# Side-chain swaps in a minibinder against the C-terminal domain of CinA

The starting design was a helical minibinder of 65 residues, modelled against the C-terminal domain of bacterial CinA type S. All structures and binding effects described here came from computation rather than measurement.

Target sequence: MDPRLDAEALAGVIGTDFQARTRRLLHQLSGTGRMLATAESCTGGLLASLFTDIPGASHVLDRGLVVYSLRAKQDLLGVPEEMLETHGAVSKPVAVAMAEALVRQDGPDIGVSITGYADTGPEPGLVHMAVAHAGGDTVHRVRRFGTVGRGAVRLRTLSAALDLLEETL

Starting binder sequence: SKEAEFLKSLYKNNPAFRAFVEKHYDGLDQMTDAQFVQVLKDAFEDYVDLLKFKGLEKELEEILS

In silico complex, binder last:
């Protein structure tokens, strides 16, 4: 066994529960012909990676965006500069705007957004997320995980995002 | 505060809200009072949003009254 793979491997960080939950969500979306897009900050693409790890993801996952800077949120998702200035990037209005931007046109049916502080910032462990549905309502969720470490915040955020998807599909 | 008292009463007396909180948060009995109140504030907002999304008007009226 290669110690580098064991210490750094995705399997050592992401448990089988995430894979099982993601597979069920993927099958549900595929069975109804719906497409998903993600916009992630603190999770760095891990949510999208959960889906791409499952065979058949190309029928369900349209795109995954990592929008780590304020400028990226504006450029790629059209989040208004005034909104970022007024509320900050880690906020309900911004999470909602990010998710709704994903579903704005003849694109994916569902958009999932994550914006949070994993390790540094004014409130480490504060994460906002949202799920937008084309032609429907957007549901927001906030979590305050505290100073539990970057990895723990990222994993707990993935679980909360899957919770939100499970509850709104 | 009045909000904290309302939320604690809701948690105590509304089984659906309590189940929602307990599903999404671990270690409730290990929290300080301030941490628990913050959990209830967040959970209340989340639960209201979910009820609105699902169109559950009776349940929404019960927790907002």
């Amino acid at each position: 066994m290669d110690p580098r793979l064991d210490a750094e491997a995705l399997a050592g960080v992401i448990g089988t529960d995430f894979q099982a939950r993601t597979r069920r969500l993927l099958h549900q979306l595929s069975g109804t012909g719906r497409m998903l897009a993600t916009a992630e900050s603190c999770t760095g693409g891990l949510l999208a990676s959960l889906f791409t790890d499952i065979p058949g993801a190309s029928h369900v996952l349209d795109r995954g965006l990592v929008v780590y800077s304020l400028r990226a949120k504006q450029d790629l998702l059209g989040v208004p500069e005034e909104m970022l200035e007024t509320h900050g990037a880690v906020s309900k209005p911004v999470a909602v705007a990010m998710a709704e931007a994903l579903v704005r046109q003849d694109g994916p049916d569902i958009g999932v957004s994550i914006t949070g502080y994993a390790d540094t910032g004014p409130e480490p462990g504060l994460v906002h997320m949202a799920v937008a549905h084309a032609g429907g309502d957007t549901v927001h969720r906030v979590r305050r995980f505290g100073t539990v470490g970057r990895g723990a915040v990222r994993l707990r955020t993935l679980s909360a995002a899957l919770d939100l998807l499970e509850e709104t599909l | 505060s009045k909000e904290a008292e309302f939320l604690k009463s809701l948690y105590k007396n509304n089984p659906a809200f309590r189940a929602f909180v307990e599903k999404h948060y671990d270690g409730l009995d290990q929290m300080t009072d301030a941490q628990f109140v913050q959990v209830l504030k967040d959970a209340f907002e989340d639960y209201v949003d979910l009820l609105k999304f699902k169109g559950l008007e009776k349940e929404l009226e019960e927790i907002l009254s």

The binder lay against a site built from target strands and neighbouring helices. Its third helix ran past the target's V139, R141, V142, R143 and R144, presenting several acidic side chains to these arginines and to the target's K92. From its second helix, K23 and H24 reached the target's E167, while Y25, in the following loop, rested on the target's R143. Each trial applied one or more swaps to the running best, initially this starting design.

## 1. D42K

The binder's D42, in the third helix, lay against the target's V142 and R144 and formed a salt bridge with the latter. Replacing it with lysine was predicted to destabilize the complex greatly. The model could no longer place the binder reliably, probably because an attractive charge pair had become two adjacent positive charges.

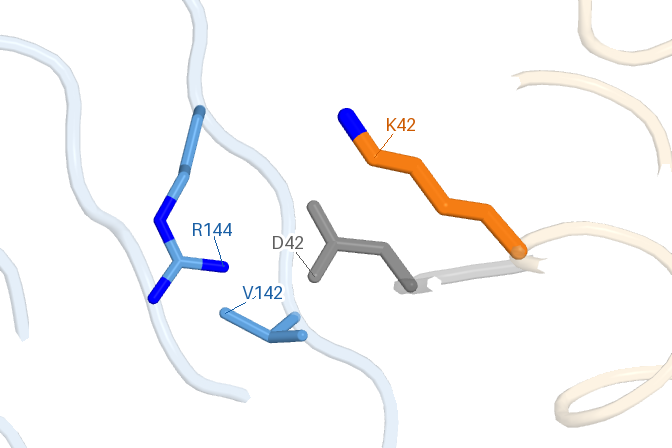
D42K beside the target's V142 and R144, with the old side chain in gray, the new one in orange and target residues in blue. Here and below, any dashes link polar atoms that lie close in one sampled model; the text goes by what most predictions agree on, which may be fewer bonds.

## 2. E45G

One turn along, the binder's E45 formed a salt bridge with the target's K92. With glycine there, the design was about level with the running best by the score, and the swap was not adopted. G45 made no lasting contact with the target. The bridge seemed dispensable, perhaps because the binder's D49 also paired with K92.

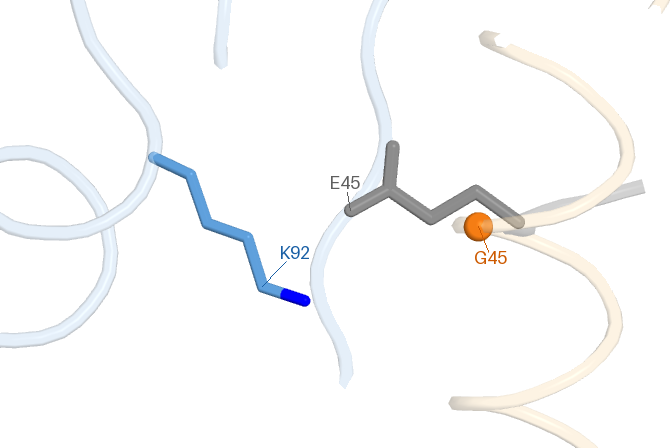
E45G near the target's K92.

## 3. Q38R/D46P

Both positions lay in the binder's third helix, where Q38 rested on the target's R144 and D46 bridged the target's R141 and R143. The double swap was less likely to bind, by the model, and gave no dependable arrangement. Proline disrupts helical hydrogen bonding and arginine could repel R144, so either might have been responsible.

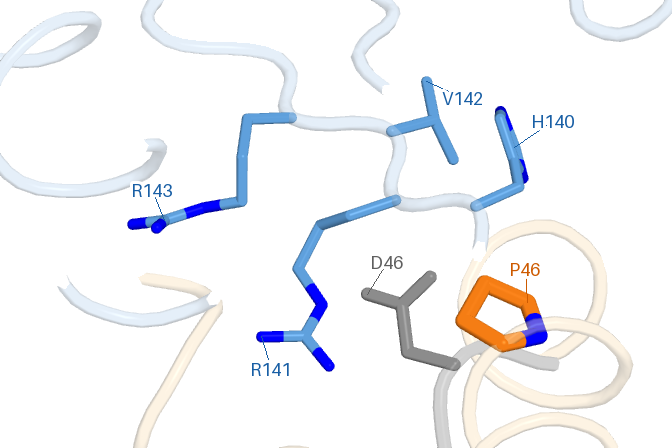
D46P with target residues H140 through R143.

## 4. Q38E/D46E

Here glutamate replaced both the glutamine lying on the target's R144 and the aspartate paired with its R141 and R143. The result was inferior by the score, with an uncertain binder position. Extra negative charge beside the arginines was evidently not enough, although the two swaps could not be judged separately.

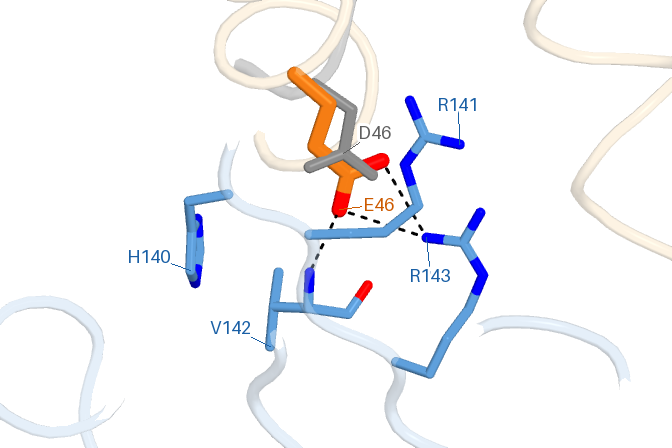
D46E with target residues H140 through R143.

## 5. F20G

F20, in the binder's second helix, only grazed the target's R141. Removing its side chain was predicted to destabilize the complex, and no clear binding mode emerged. So light a contact hardly explained the loss; the ring may have supported the binder's own fold, and glycine also tends to weaken helices.

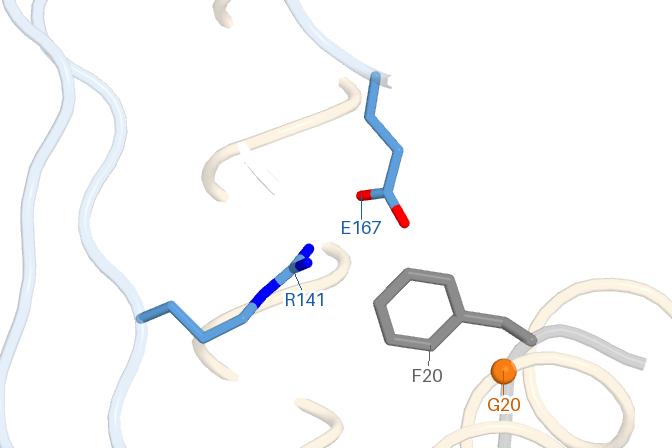
F20G near the target's R141 and E167.

## 6. F20L

Leucine was next substituted for the same phenylalanine at the fringe of the target's R141. By the model, this variant was less likely to bind, and its placement was unresolved. Since leucine is hydrophobic and suits helices, the position may have needed the size or flat face of an aromatic ring.

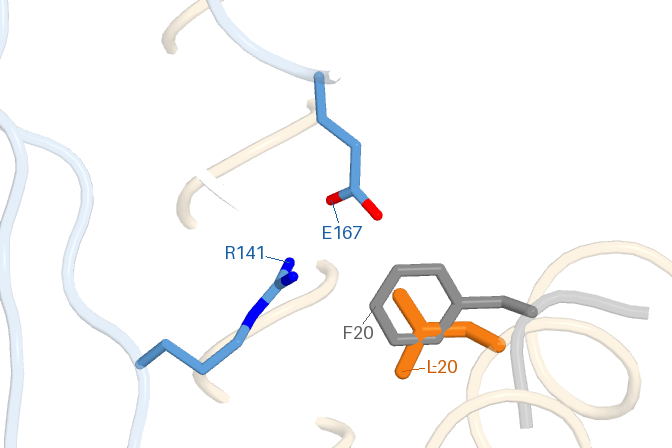
F20L near the target's R141 and E167.

## 7. F53L

The binder's F53, late in the third helix, nestled among the target's H133, D137, V139 and T168. The leucine variant was far inferior by the score and had no trustworthy position on the target. A smaller, branched side chain probably could not span the surface that the ring had covered.

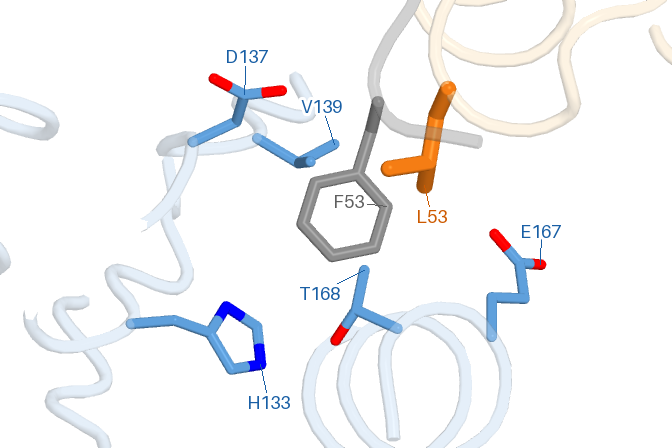
F53L among the target's H133, D137, V139, E167 and T168.

## 8. D42Y

Tyrosine replaced the binder aspartate that touched the target's V142 and paired with R144. The model rated this design much less likely to bind and did not settle on an interface. Aromatic rings can stack on arginine, but here that apparently could not substitute for a compact, negatively charged side chain.

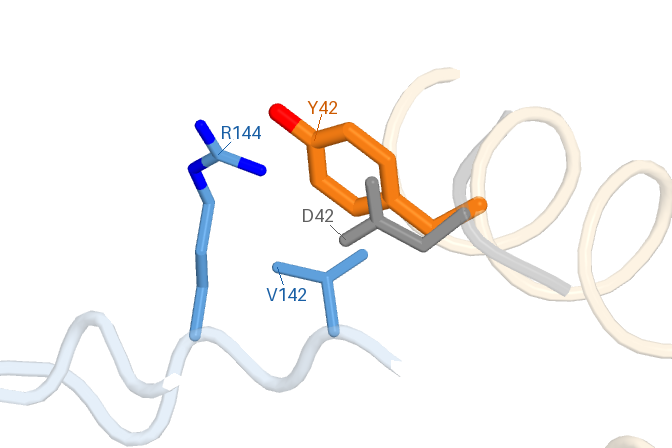
D42Y beside the target's V142 and R144.

## 9. Q38I/K58G

The binder's Q38 lay on the target's R144, whereas K58, in the fourth helix, had no persistent target contact. Together these swaps were predicted to destabilize the complex, leaving its geometry in doubt. Isoleucine may have fitted poorly against R144, or glycine may have loosened the fourth helix; the trial could not distinguish these.

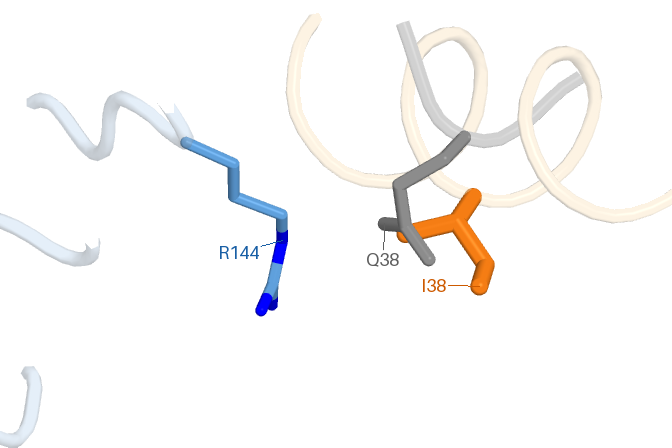
Q38I beside the target's R144.

## 10. F20W

The binder's F20, which just brushed the target's R141, was enlarged to tryptophan. This design was superior by the score and became the running best. W20 lay against both R141 and E167 of the target. The larger ring system probably reached across a gap that phenylalanine left open, consistent with the losses seen for glycine and leucine.

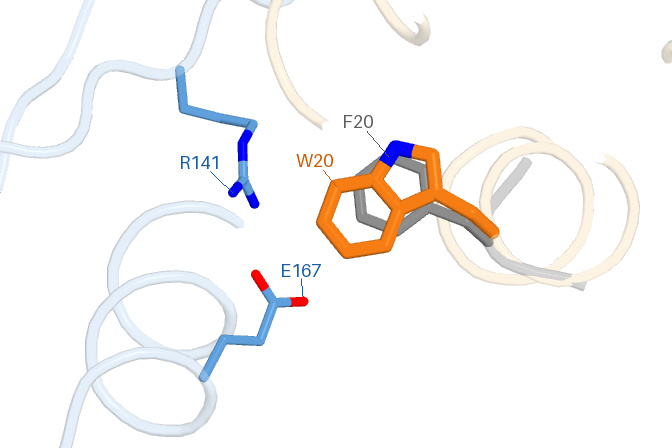
F20W near the target's R141 and E167.

## 11. Q38D

With W20 now in place, the binder's Q38, still resting on the target's R144, was changed to aspartate. The swap made binding less likely, by the model, and no reliable complex was obtained. Despite its complementary charge, aspartate may have been too short to reproduce the packing of glutamine, and it is less favorable in a helix.

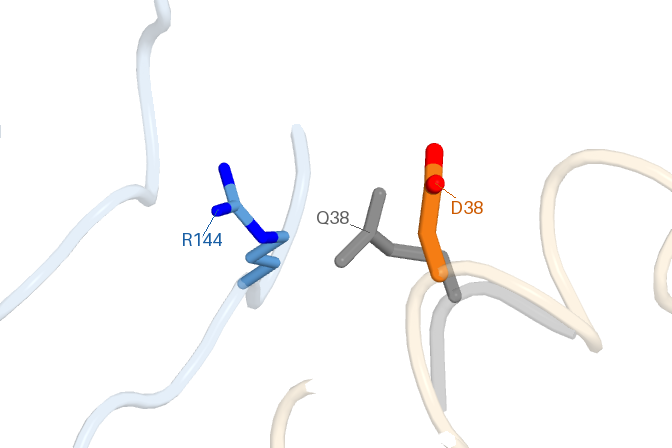
Q38D beside the target's R144.

## 12. Q38V

Valine was then tried in place of the glutamine against the target's R144. It proved inferior by the score and was not kept. V38 still touched R144, and hydrogen bonds appeared elsewhere, from the binder's H24 to the target's R143 and from its Y25 and D46 to the target's V142 backbone. These contacts did not explain the decline. Like aspartate, however, valine is shorter than glutamine and a poorer helix former.

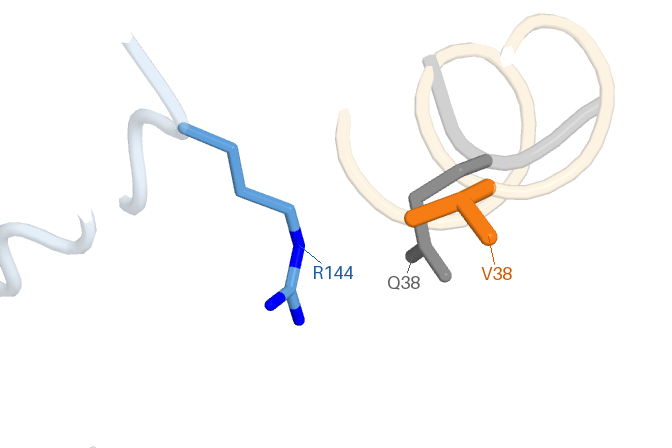
Q38V beside the target's R144.

## 13. H24K

In the running best, H24 of the binder's second helix leaned on the target's R143 and hydrogen-bonded to its E167. A lysine here was predicted to destabilize the complex, and the binder's location became uncertain. Lysine could in principle pair with E167, but it would also bring positive charge near R143, which a compact and largely neutral histidine probably avoided.

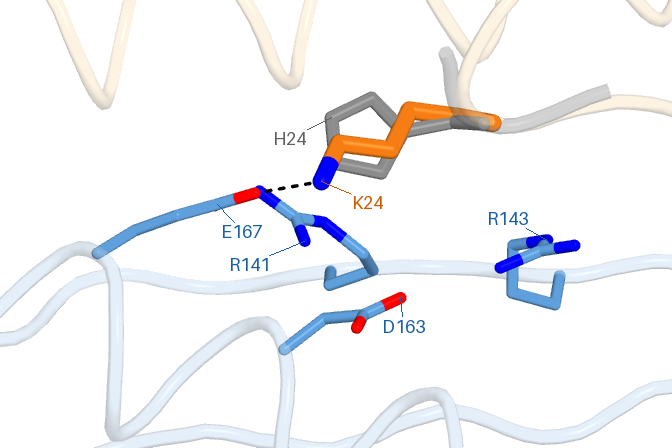
H24K among the target's R141, R143, D163 and E167.

## 14. D42Y

This swap was now applied to the W20 design, in which the binder's D42 contacted the target's V142 and formed a salt bridge with R144. The variant was far inferior by the score, again without a credible binding mode. The gain at position 20 had apparently not relieved the need for aspartate here.

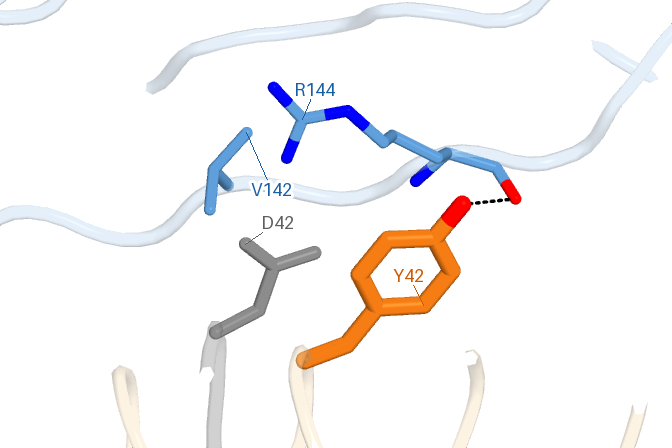
D42Y beside the target's V142 and R144.

## 15. D49E

The binder's D49, in the third helix, formed a salt bridge with the target's K92. Lengthening it to glutamate was predicted to stabilize the complex, and the swap joined W20 in the running best. E49 kept the bridge, packed against the target's V139 and H140, and hydrogen-bonded to the H140 backbone. One extra methylene probably let the acid reach the strand without giving up the lysine.

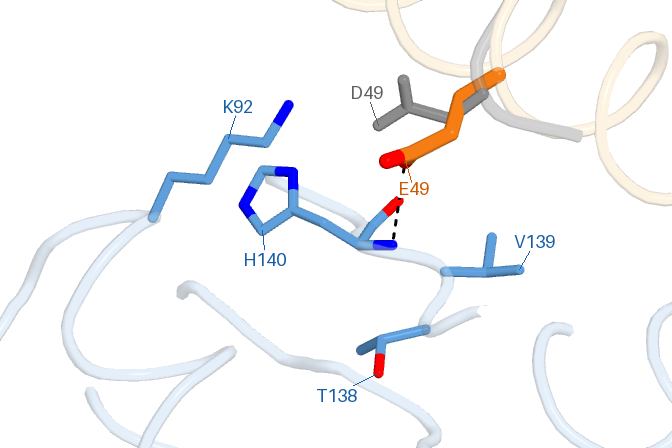
D49E with the target's K92, T138, V139 and H140.

## 16. P15A/D46N

P15, in the binder's second helix, had no stable target contact, while D46 lay on the target's R141 and formed salt bridges with R141 and R143. The pair of swaps was more likely to bind, by the model, and both were carried forward.

A15 likewise made no lasting contact. N46 gave up the salt bridges but stayed against R141 and hydrogen-bonded to the target's V142 backbone. Elsewhere, the binder's W20 exchanged packing on the target's E167 for a hydrogen bond to it, and H24 gained a backbone hydrogen bond with the target's R143. The binder's Y25 lost a hydrogen bond to R143, and E49 lost its packing on the target's V139. An amide, able both to donate and to accept hydrogen bonds, may have suited the strand backbone, or alanine may have steadied the second helix. Neither swap was tested alone.

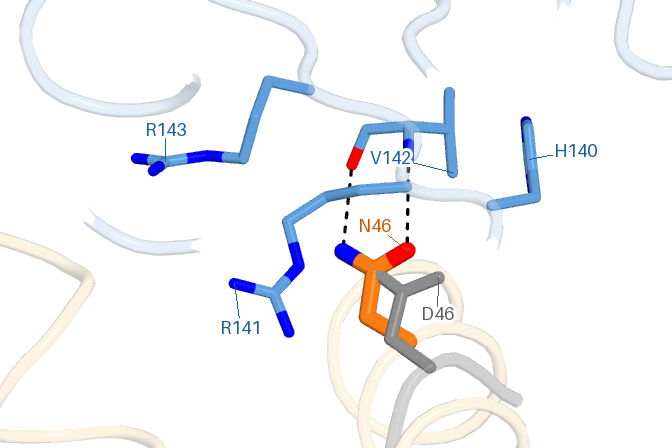
D46N with target residues H140 through R143.

## 17. W20F

The binder's W20, now lying on the target's R141 and hydrogen-bonded to E167, was returned to phenylalanine. The predicted stability of the complex was essentially unchanged, and the running best kept its tryptophan. F20 packed against R141, and the binder's K23 gained a salt bridge with E167. That bridge may have compensated for the lost hydrogen bond, suggesting that the earlier advantage of tryptophan depended on the surrounding sequence.

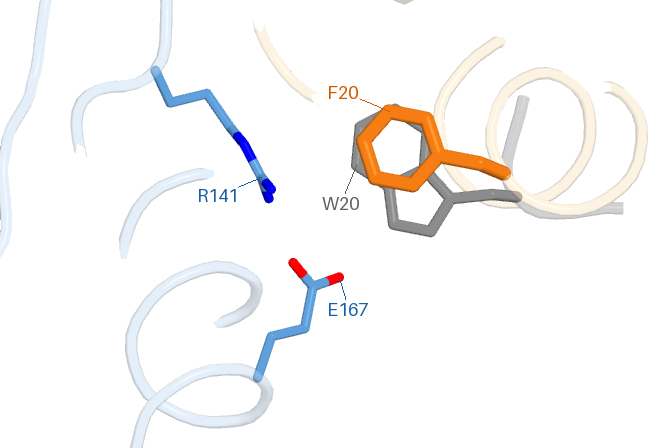
W20F near the target's R141 and E167.

## 18. F53M

Methionine replaced the binder phenylalanine seated among the target's H133, D137, V139 and T168. By the model, the design was far less likely to bind, and it could not be placed with confidence. As with leucine, hydrophobicity alone seemed insufficient, pointing to a need for the broad, rigid ring.

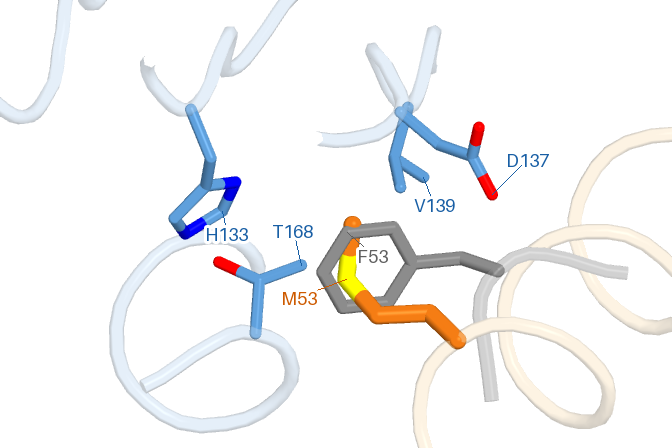
F53M among the target's H133, D137, V139 and T168.

## The resulting design

The best design overall was that of trial 16, carrying P15A/F20W/D46N/D49E. It was far superior to the start by the score, and its interface was predicted with confidence.

Final binder sequence: SKEAEFLKSLYKNNAAFRAWVEKHYDGLDQMTDAQFVQVLKDAFENYVELLKFKGLEKELEEILS

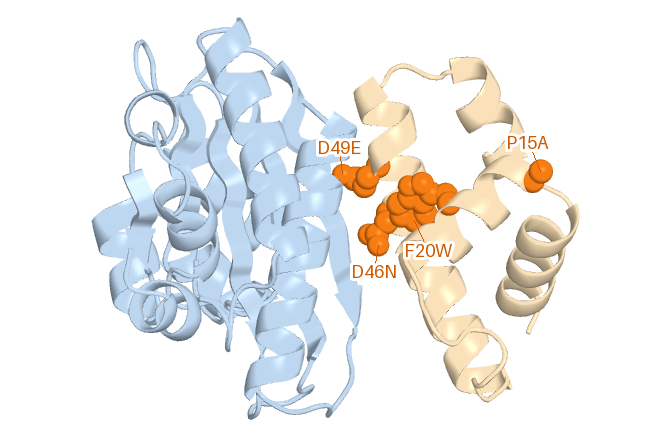
The whole final complex, with the target in pale blue, the binder in pale orange and the side chains that differ from the start as orange spheres.

## What the target wants from a binder

The predictions favored two anchors in the binder's third helix: aspartate at 42, paired with the target's R144, and phenylalanine at 53, among the target's H133, D137, V139 and T168. Between them, they favored glutamate at 49, long enough to reach both the target's K92 and its H140 backbone. Asparagine at 46 met the target's V142 backbone, although its benefit was seen only together with alanine at 15. Glutamine at 38, against R144, was preferred to aspartate or valine, whereas the acid at 45 appeared dispensable.

In the second helix, the predictions favored an aromatic ring at 20 against the target's R141, with tryptophan and phenylalanine comparable in the final setting, and histidine at 24 near the target's R143 and E167. They argued against lysine at 24 or 42, tyrosine at 42, and the non-aromatic replacements tried at 20 and 53. Although the site was rich in arginine, adding acids did not in itself improve predicted binding; side-chain length, shape and access to the strand backbone appeared to matter as well.